The target is a TetR-family transcriptional regulator from Corynebacterium, possibly a single domain of the full protein. The site is a mainly helical surface that mixes basic, polar and hydrophobic side chains, bordered by a loop near the N-terminus.

Target sequence: MPENATRPLTARQRELFTALLTDFLAEGFESFTIDDATKRYHCSKSTIYALGKTRDAIIRRVLVSFFKEITRRTDPEANRTTSAARALEDYFTAMTSALAPASTAFMRDLATEPVAQEVYALNTSGATQTIRTLLERGVAAGEFRAESVAFTSLVIQRTMADIQQGAYTEALAPAAAYHALGQLVLHGILER

Starting binder, a helical miniprotein of 63 residues: SIEELKEKLAQLIQELEELEEAMKEVAESDGPDSPEILEELEDQFWMARNRAIKVRQKIREAQ

A model of the two together, with the target as the first chain:
């Protein structure tokens, strides 16, 4: 028999992170408290506090992990042989896929909770830089007609911010709106 | 001011360098808590990197 009597803290924390993210996506996180988490996940307060010393620190850590994975999947430096157009499309596809399970409650809380607004602003800054890099690469390669890379980047950034705050929910669910934005941008900038 | 933004950027770049070195040391140590410590450092790196990007954007806008 293996003598591993104690699970590594990393494995238990990963399970808890996954459960927290899944439940946040389905139900939002406005009502999240340490006490309720111990009951829901059948764990001690010390286990929950290993993720963060406060409710807001835990929420930040879960949301940072969520956006960090999107960043990792869409890093243009990770696959430099992909065309700029494909990489840009992949970026919007990754956002679409990551937000597909997101509830209205999650999107509302992401827009209104101060800790979530902070993480969102950091993600928006990183996303704008990624998109700017891809636009510049595509222009240099003759793929794109981006006459004003800075303007196009700002339009995408502001539209992405509006999608996440629910500005277009009468027309499209957030995940579908990211897909639609990607199509609008790509059809508007391809060199033809 | 632009001078305050440049000082903040310099501080963030220093923080990123320190985080990169810390992540290298934790990865090489291979201790029982190394994966959890590395994940925490990676989260801090992601935040600092995006803060530096945001400051650079503000500097560009002020010029």

All structures and statements about binding come from prediction, with nothing measured. Each design is made from, and compared with, the parent sequence, the best design up to that point. Changed residues belong to the binder, and the residues they contact belong to the target.

## Design 1: position 43

D43→W replaces an aspartate that lies against V64 and forms a salt bridge with K68. Predicted binding is much weaker, and the binder cannot be placed reliably. Losing the charge pair and adding a bulky ring may both contribute.

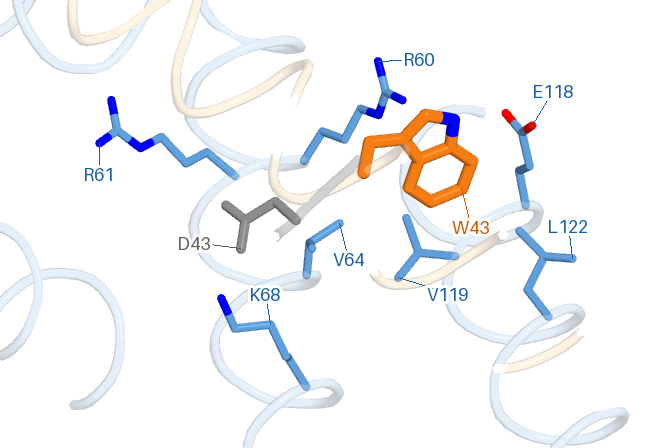
D43→W near target R61, V64 and K68, with the old side chain gray, the new one orange and target residues blue. Throughout, dashed lines are the polar contacts of just the one model drawn; the discussion ignores those that don't recur across predictions.

## Design 2: position 33

D33→V alters a residue with no lasting target contact. The change is predicted to be tolerated, with no clear gain. Valine also stays off the target, which probably explains the indifference. The parent sequence is kept.

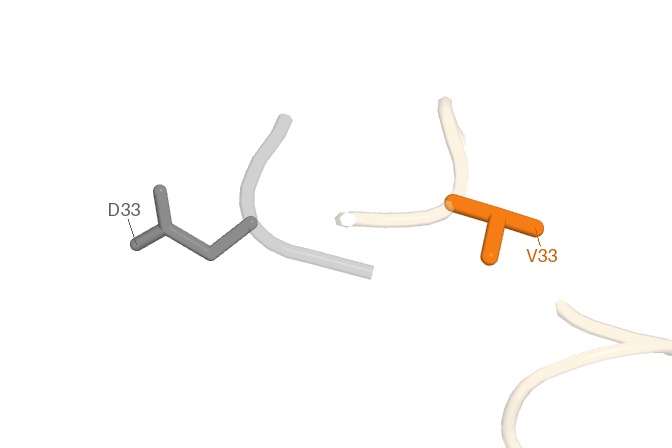
D33→V, with the old binder overlaid on the new pose and no target residue close enough to draw.

## Design 3: position 54

K54→Q replaces a lysine that only grazes A121 and S125. Computed binding goes up. Glutamine rests against L122 and S125, while binder L19, I37 and L41 gain contacts near the target's N-terminus. A shorter, neutral side chain may settle more easily onto this uncharged patch. This design becomes the parent sequence.

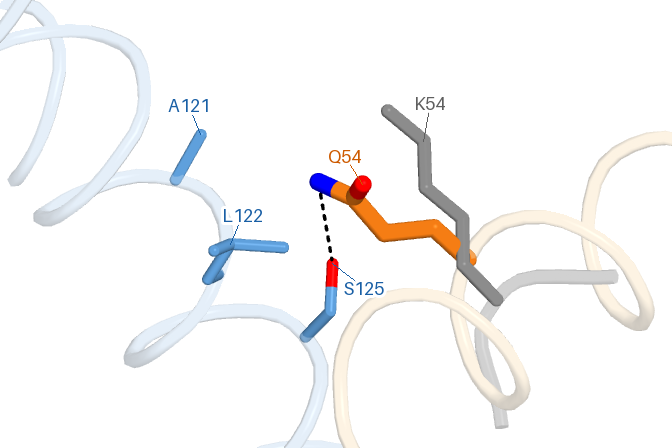
K54→Q beside target A121, L122 and S125.

## Design 4: positions 36, 41, 43 and 46

E36→L and D43→Y remove salt bridges with R14 and K68, and L41→V shortens a side chain touching M1 and P2. W46→F replaces a tryptophan that nestles among V64, F67, K68, T71, V119, L122 and N123 and hydrogen-bonds to T71. The combination is predicted to destabilize the complex severely, and no dependable pose emerges. Phenylalanine is smaller and cannot make that hydrogen bond, but the lost charges could matter as much.

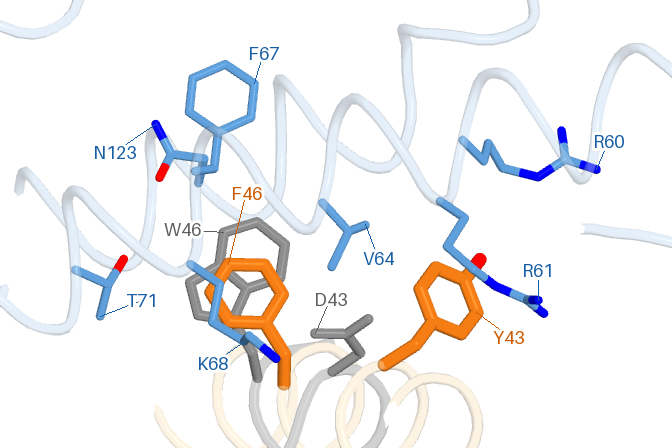
W46→F and D43→Y with target V64, F67, K68, T71 and N123.

## Design 5: position 40

E40→D shortens the acid that pairs with R61. Computed binding is essentially unchanged, so the parent sequence stays. Aspartate only just reaches R61, suggesting that a close pairing here is dispensable, at least when the negative charge remains.

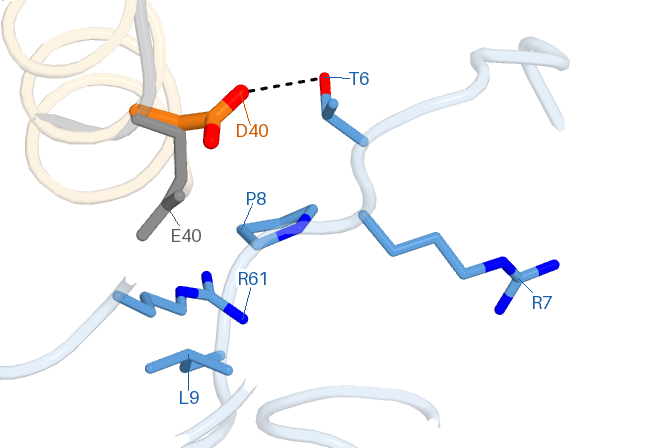
E40→D near target R61 and the loop from T6 to L9.

## Design 6: positions 36, 40, 51 and 53

E36→M, E40→D and R51→H alter the partners of R14, R61 and E118, respectively, and I53→L alters a contact with S125 and Q129. Predicted binding is weaker. D40 keeps its salt bridge, and M36 spreads over P8, L9, T10 and R14. However, the charge pairs with R14 and E118 disappear, and L53 holds only Q129. The added packing apparently fails to offset these losses.

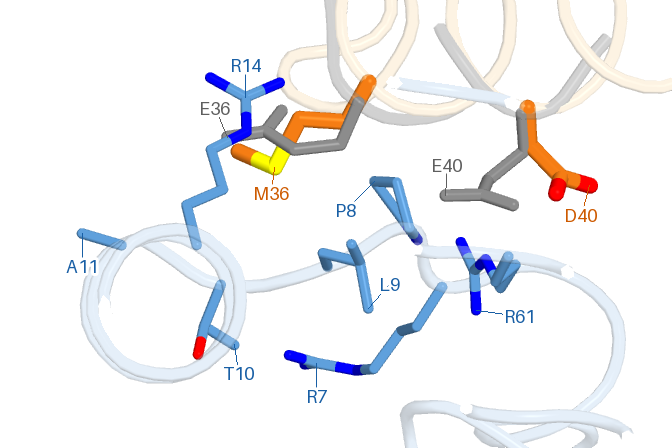
E36→M and E40→D with target P8, L9, T10, R14 and R61.

## Design 7: position 53

I53→R puts a long cation in place of the isoleucine resting on S125 and Q129. This is predicted to be highly damaging, leaving the binder without a well-defined position. A compact hydrophobic side chain probably fits this close approach to the target helix better.

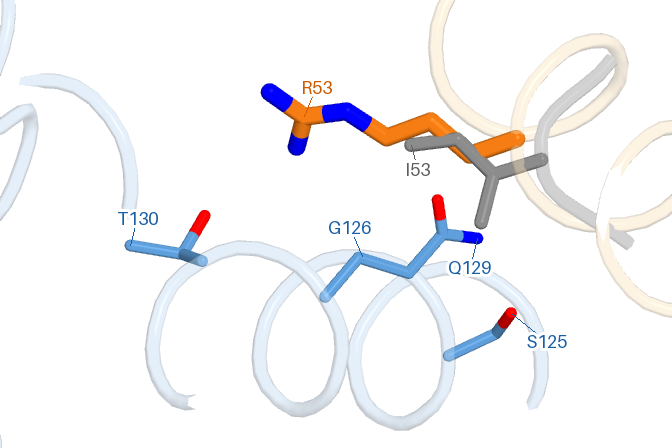
I53→R beside target S125, G126, Q129 and T130.

## Design 8: positions 36, 39, 44 and 49

E36→D shortens the partner of R14, and E39→R reverses the charge of a residue with a backbone hydrogen bond to K68. Q44→L and R49→K alter a contact with A5 and a marginal one with T130. Computed binding goes down. D36 retains its salt bridge, while L44 and K49 make no lasting contact. R39 hydrogen-bonds to S65 but brings positive charge close to K68, a plausible source of the penalty.

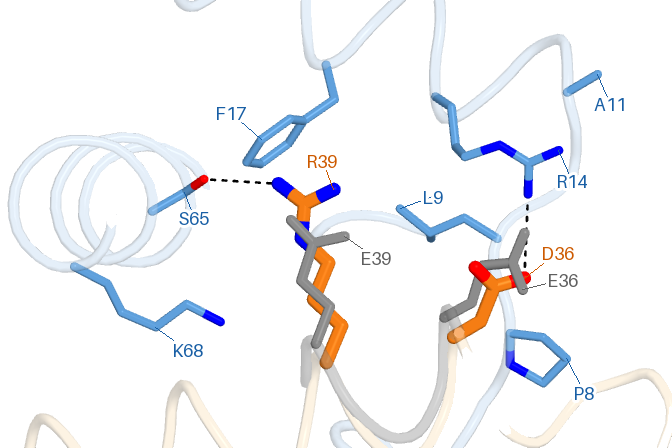
E36→D and E39→R with target P8, R14, S65 and K68.

## Design 9: positions 19, 40, 51 and 54

L19→I alters a contact with P2, E40→Q and R51→Y replace the partners of R61 and E118, and Q54→E adds charge beside L122 and S125. Together they are predicted to destabilize the complex. Q40 still touches R61, but both salt bridges are gone, I19 leaves the target, and Y51 and E54 only skim it. Any of these losses could contribute.

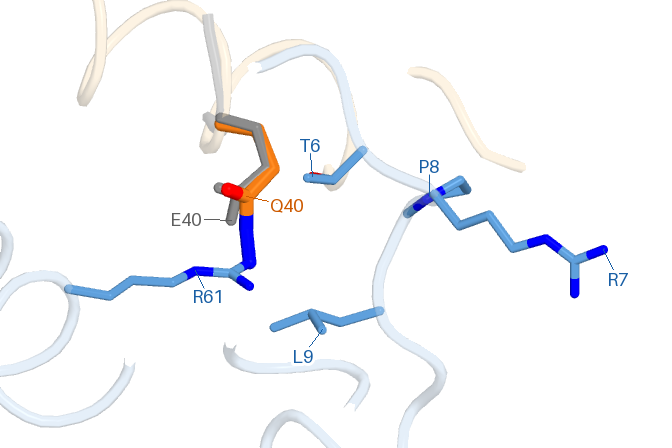
E40→Q near target R61 and the loop from T6 to L9.

## Design 10: positions 39, 40, 43 and 57

E39→D shortens an acid beside K68, E40→N and D43→W remove the acids paired with R61 and K68, and Q57→V replaces a faint contact with S125. Predicted binding is far weaker. D39 pairs with R14 and K68, N40 hydrogen-bonds to T6 and R61, W43 leans on R61 and V64, and V57 is out of contact. Despite the new interactions, D43→W is the likeliest cause, given its effect alone in design 1.

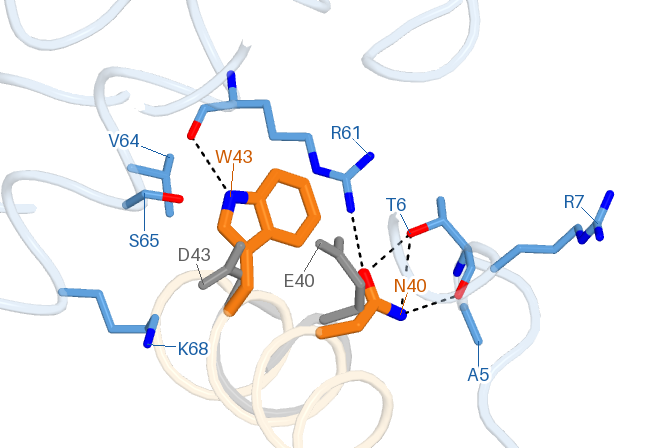
E40→N and D43→W with target T6, R61, V64 and K68.

## Design 11: position 51

R51→Y, now alone, replaces the arginine that pairs with E118 and lies against L122. Computed binding goes down. Tyrosine keeps the L122 contact but cannot form the salt bridge. The charge therefore appears to matter, consistent with designs 6 and 9.

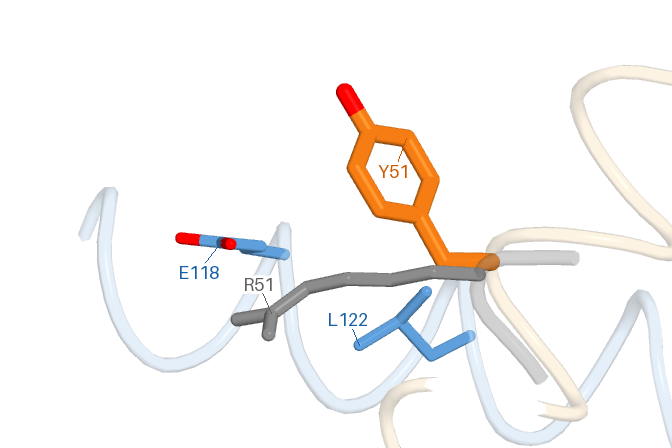
R51→Y beside target E118 and L122.

## Design 12: positions 42, 49, 53 and 60

E42→M removes salt bridges with K68 and R72, and R49→V alters a glancing contact with T130. I53→G deletes the side chain against S125 and Q129, while R60→H replaces a binder arginine near the like-charged R132. The set is predicted to be very damaging, and the binding pose becomes uncertain. Glycine at 53 is a suspect, since it removes packing and tends to loosen helices.

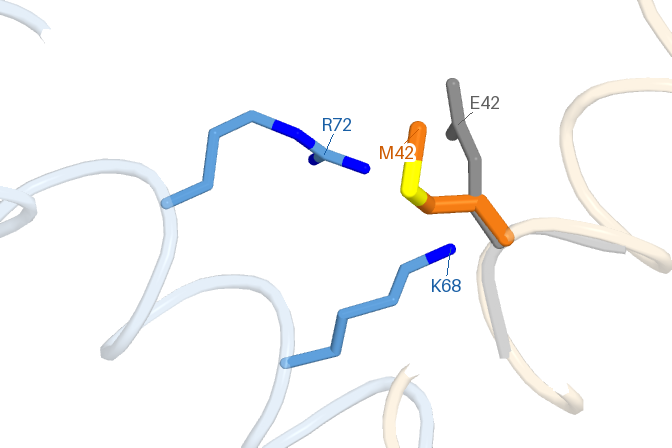
E42→M near target K68 and R72, with the variant overlaid on the earlier design's pose.

## Design 13: positions 36, 40, 53 and 54

E36→F and E40→S remove the acids paired with R14 and R61. I53→E and Q54→F replace the residues covering L122, S125 and Q129. Computed binding falls sharply. F36 touches T10 instead, S40 loses the target, E53 retains only Q129, and F54 merely brushes S125. Eroding both ends of the interface at once probably explains the drop.

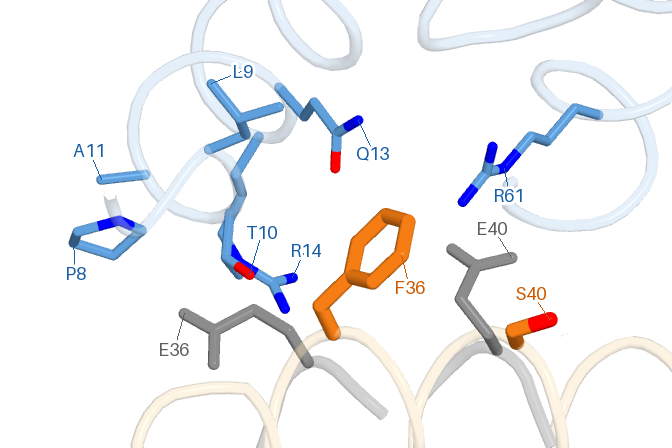
E36→F and E40→S with target P8, T10, R14 and R61.

## Design 14: positions 1, 39, 42 and 47

S1→G lies away from the target, and E39→D shortens the acid beside K68. E42→G removes salt bridges with K68 and R72, and M47→L alters a contact with V64. Predicted binding is stronger. D39 forms salt bridges with both R14 and K68, L47 keeps the V64 contact, and G42 scarcely meets K68. The new charge pairs may outweigh those lost, although no change is tested alone. All four enter the parent sequence.

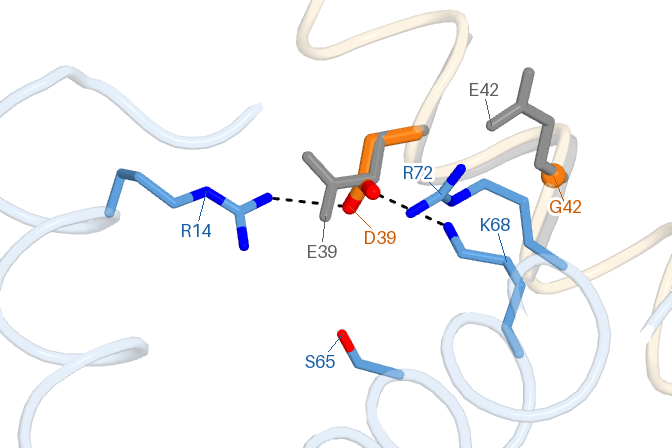
E39→D and E42→G with target R14, S65, K68 and R72.

## Design 15: position 2

I2→L swaps a residue that makes no lasting target contact. Computed binding stays about level, and the change is not adopted. Leucine likewise remains off the interface, as expected for a conservative swap far from the site.

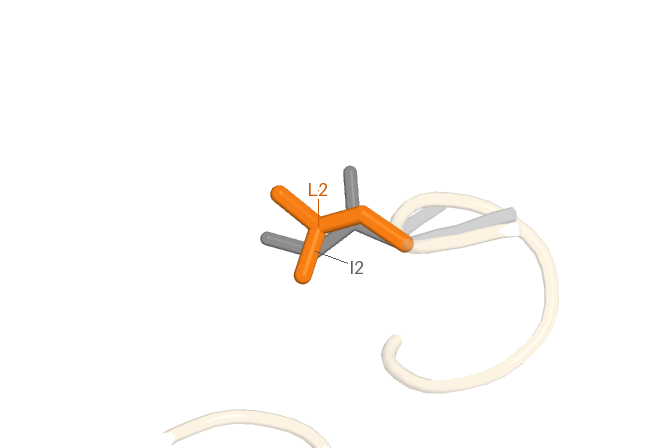
I2→L, with no target residue close enough to draw.

## Design 16: positions 49, 53, 54 and 61

R49→Q and E61→D alter light contacts with T71 and T130, and with Q157, respectively. I53→L replaces the residue against S125, G126 and Q129, and Q54→R replaces one that touches L122 and now hydrogen-bonds to S125. Predicted binding is weaker. Of the four, only R54 stays in contact, through L122, and binder E36 cedes its R14 salt bridge to binder E40. Losing the hold around S125 is a likely cause.

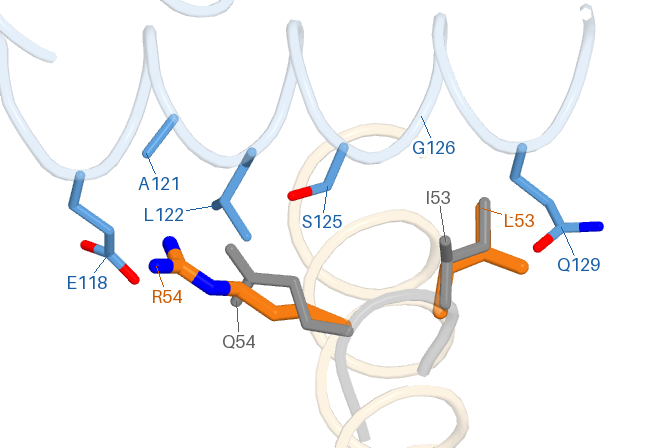
Q54→R and I53→L with target L122, S125, G126 and Q129.

## The resulting binder

Design 14 is the best overall. It carries S1→G, E39→D, E42→G, M47→L and K54→Q, and its predicted binding is much stronger than that of the starting binder, with a confidently modelled interface.

Final sequence: GIEELKEKLAQLIQELEELEEAMKEVAESDGPDSPEILDELGDQFWLARNRAIQVRQKIREAQ

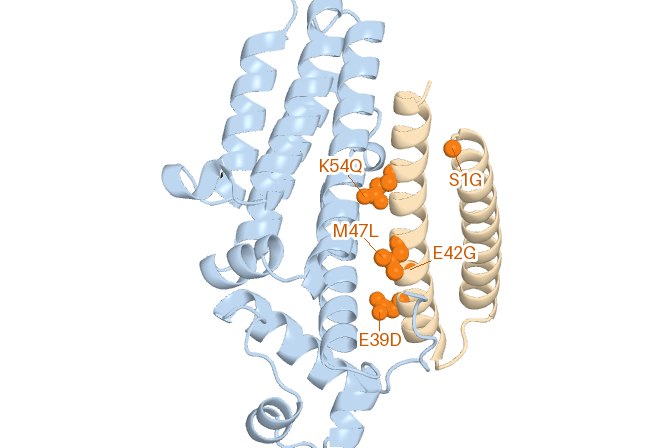
The final complex, with the target pale blue, the binder pale orange and side chains that differ from the start as orange spheres.

## What the target wants

The predictions favor a binder whose second helix offers a hydrophobic center flanked by matched charges. Binder W46 makes the broadest contact, between the target helices bearing V64 and L122, supported by L47 and N50. Acids at binder positions 36, 39, 40 and 43 face target R14, R61 and K68. Aspartate suits 39 and 43, either acid serves at 40, and the acid at 42 can be given up in a design that includes D39.

Along the other target helix, the predictions favor arginine at binder position 51 for E118, isoleucine at 53 against S125, G126 and Q129, and neutral glutamine at 54 beside L122 and S125. Single changes argue against tryptophan at 43, tyrosine at 51, arginine at 53 and lysine at 54. Combined changes suggest, less firmly, avoiding positive charge at 39, stripping several acids at once, or shrinking W46.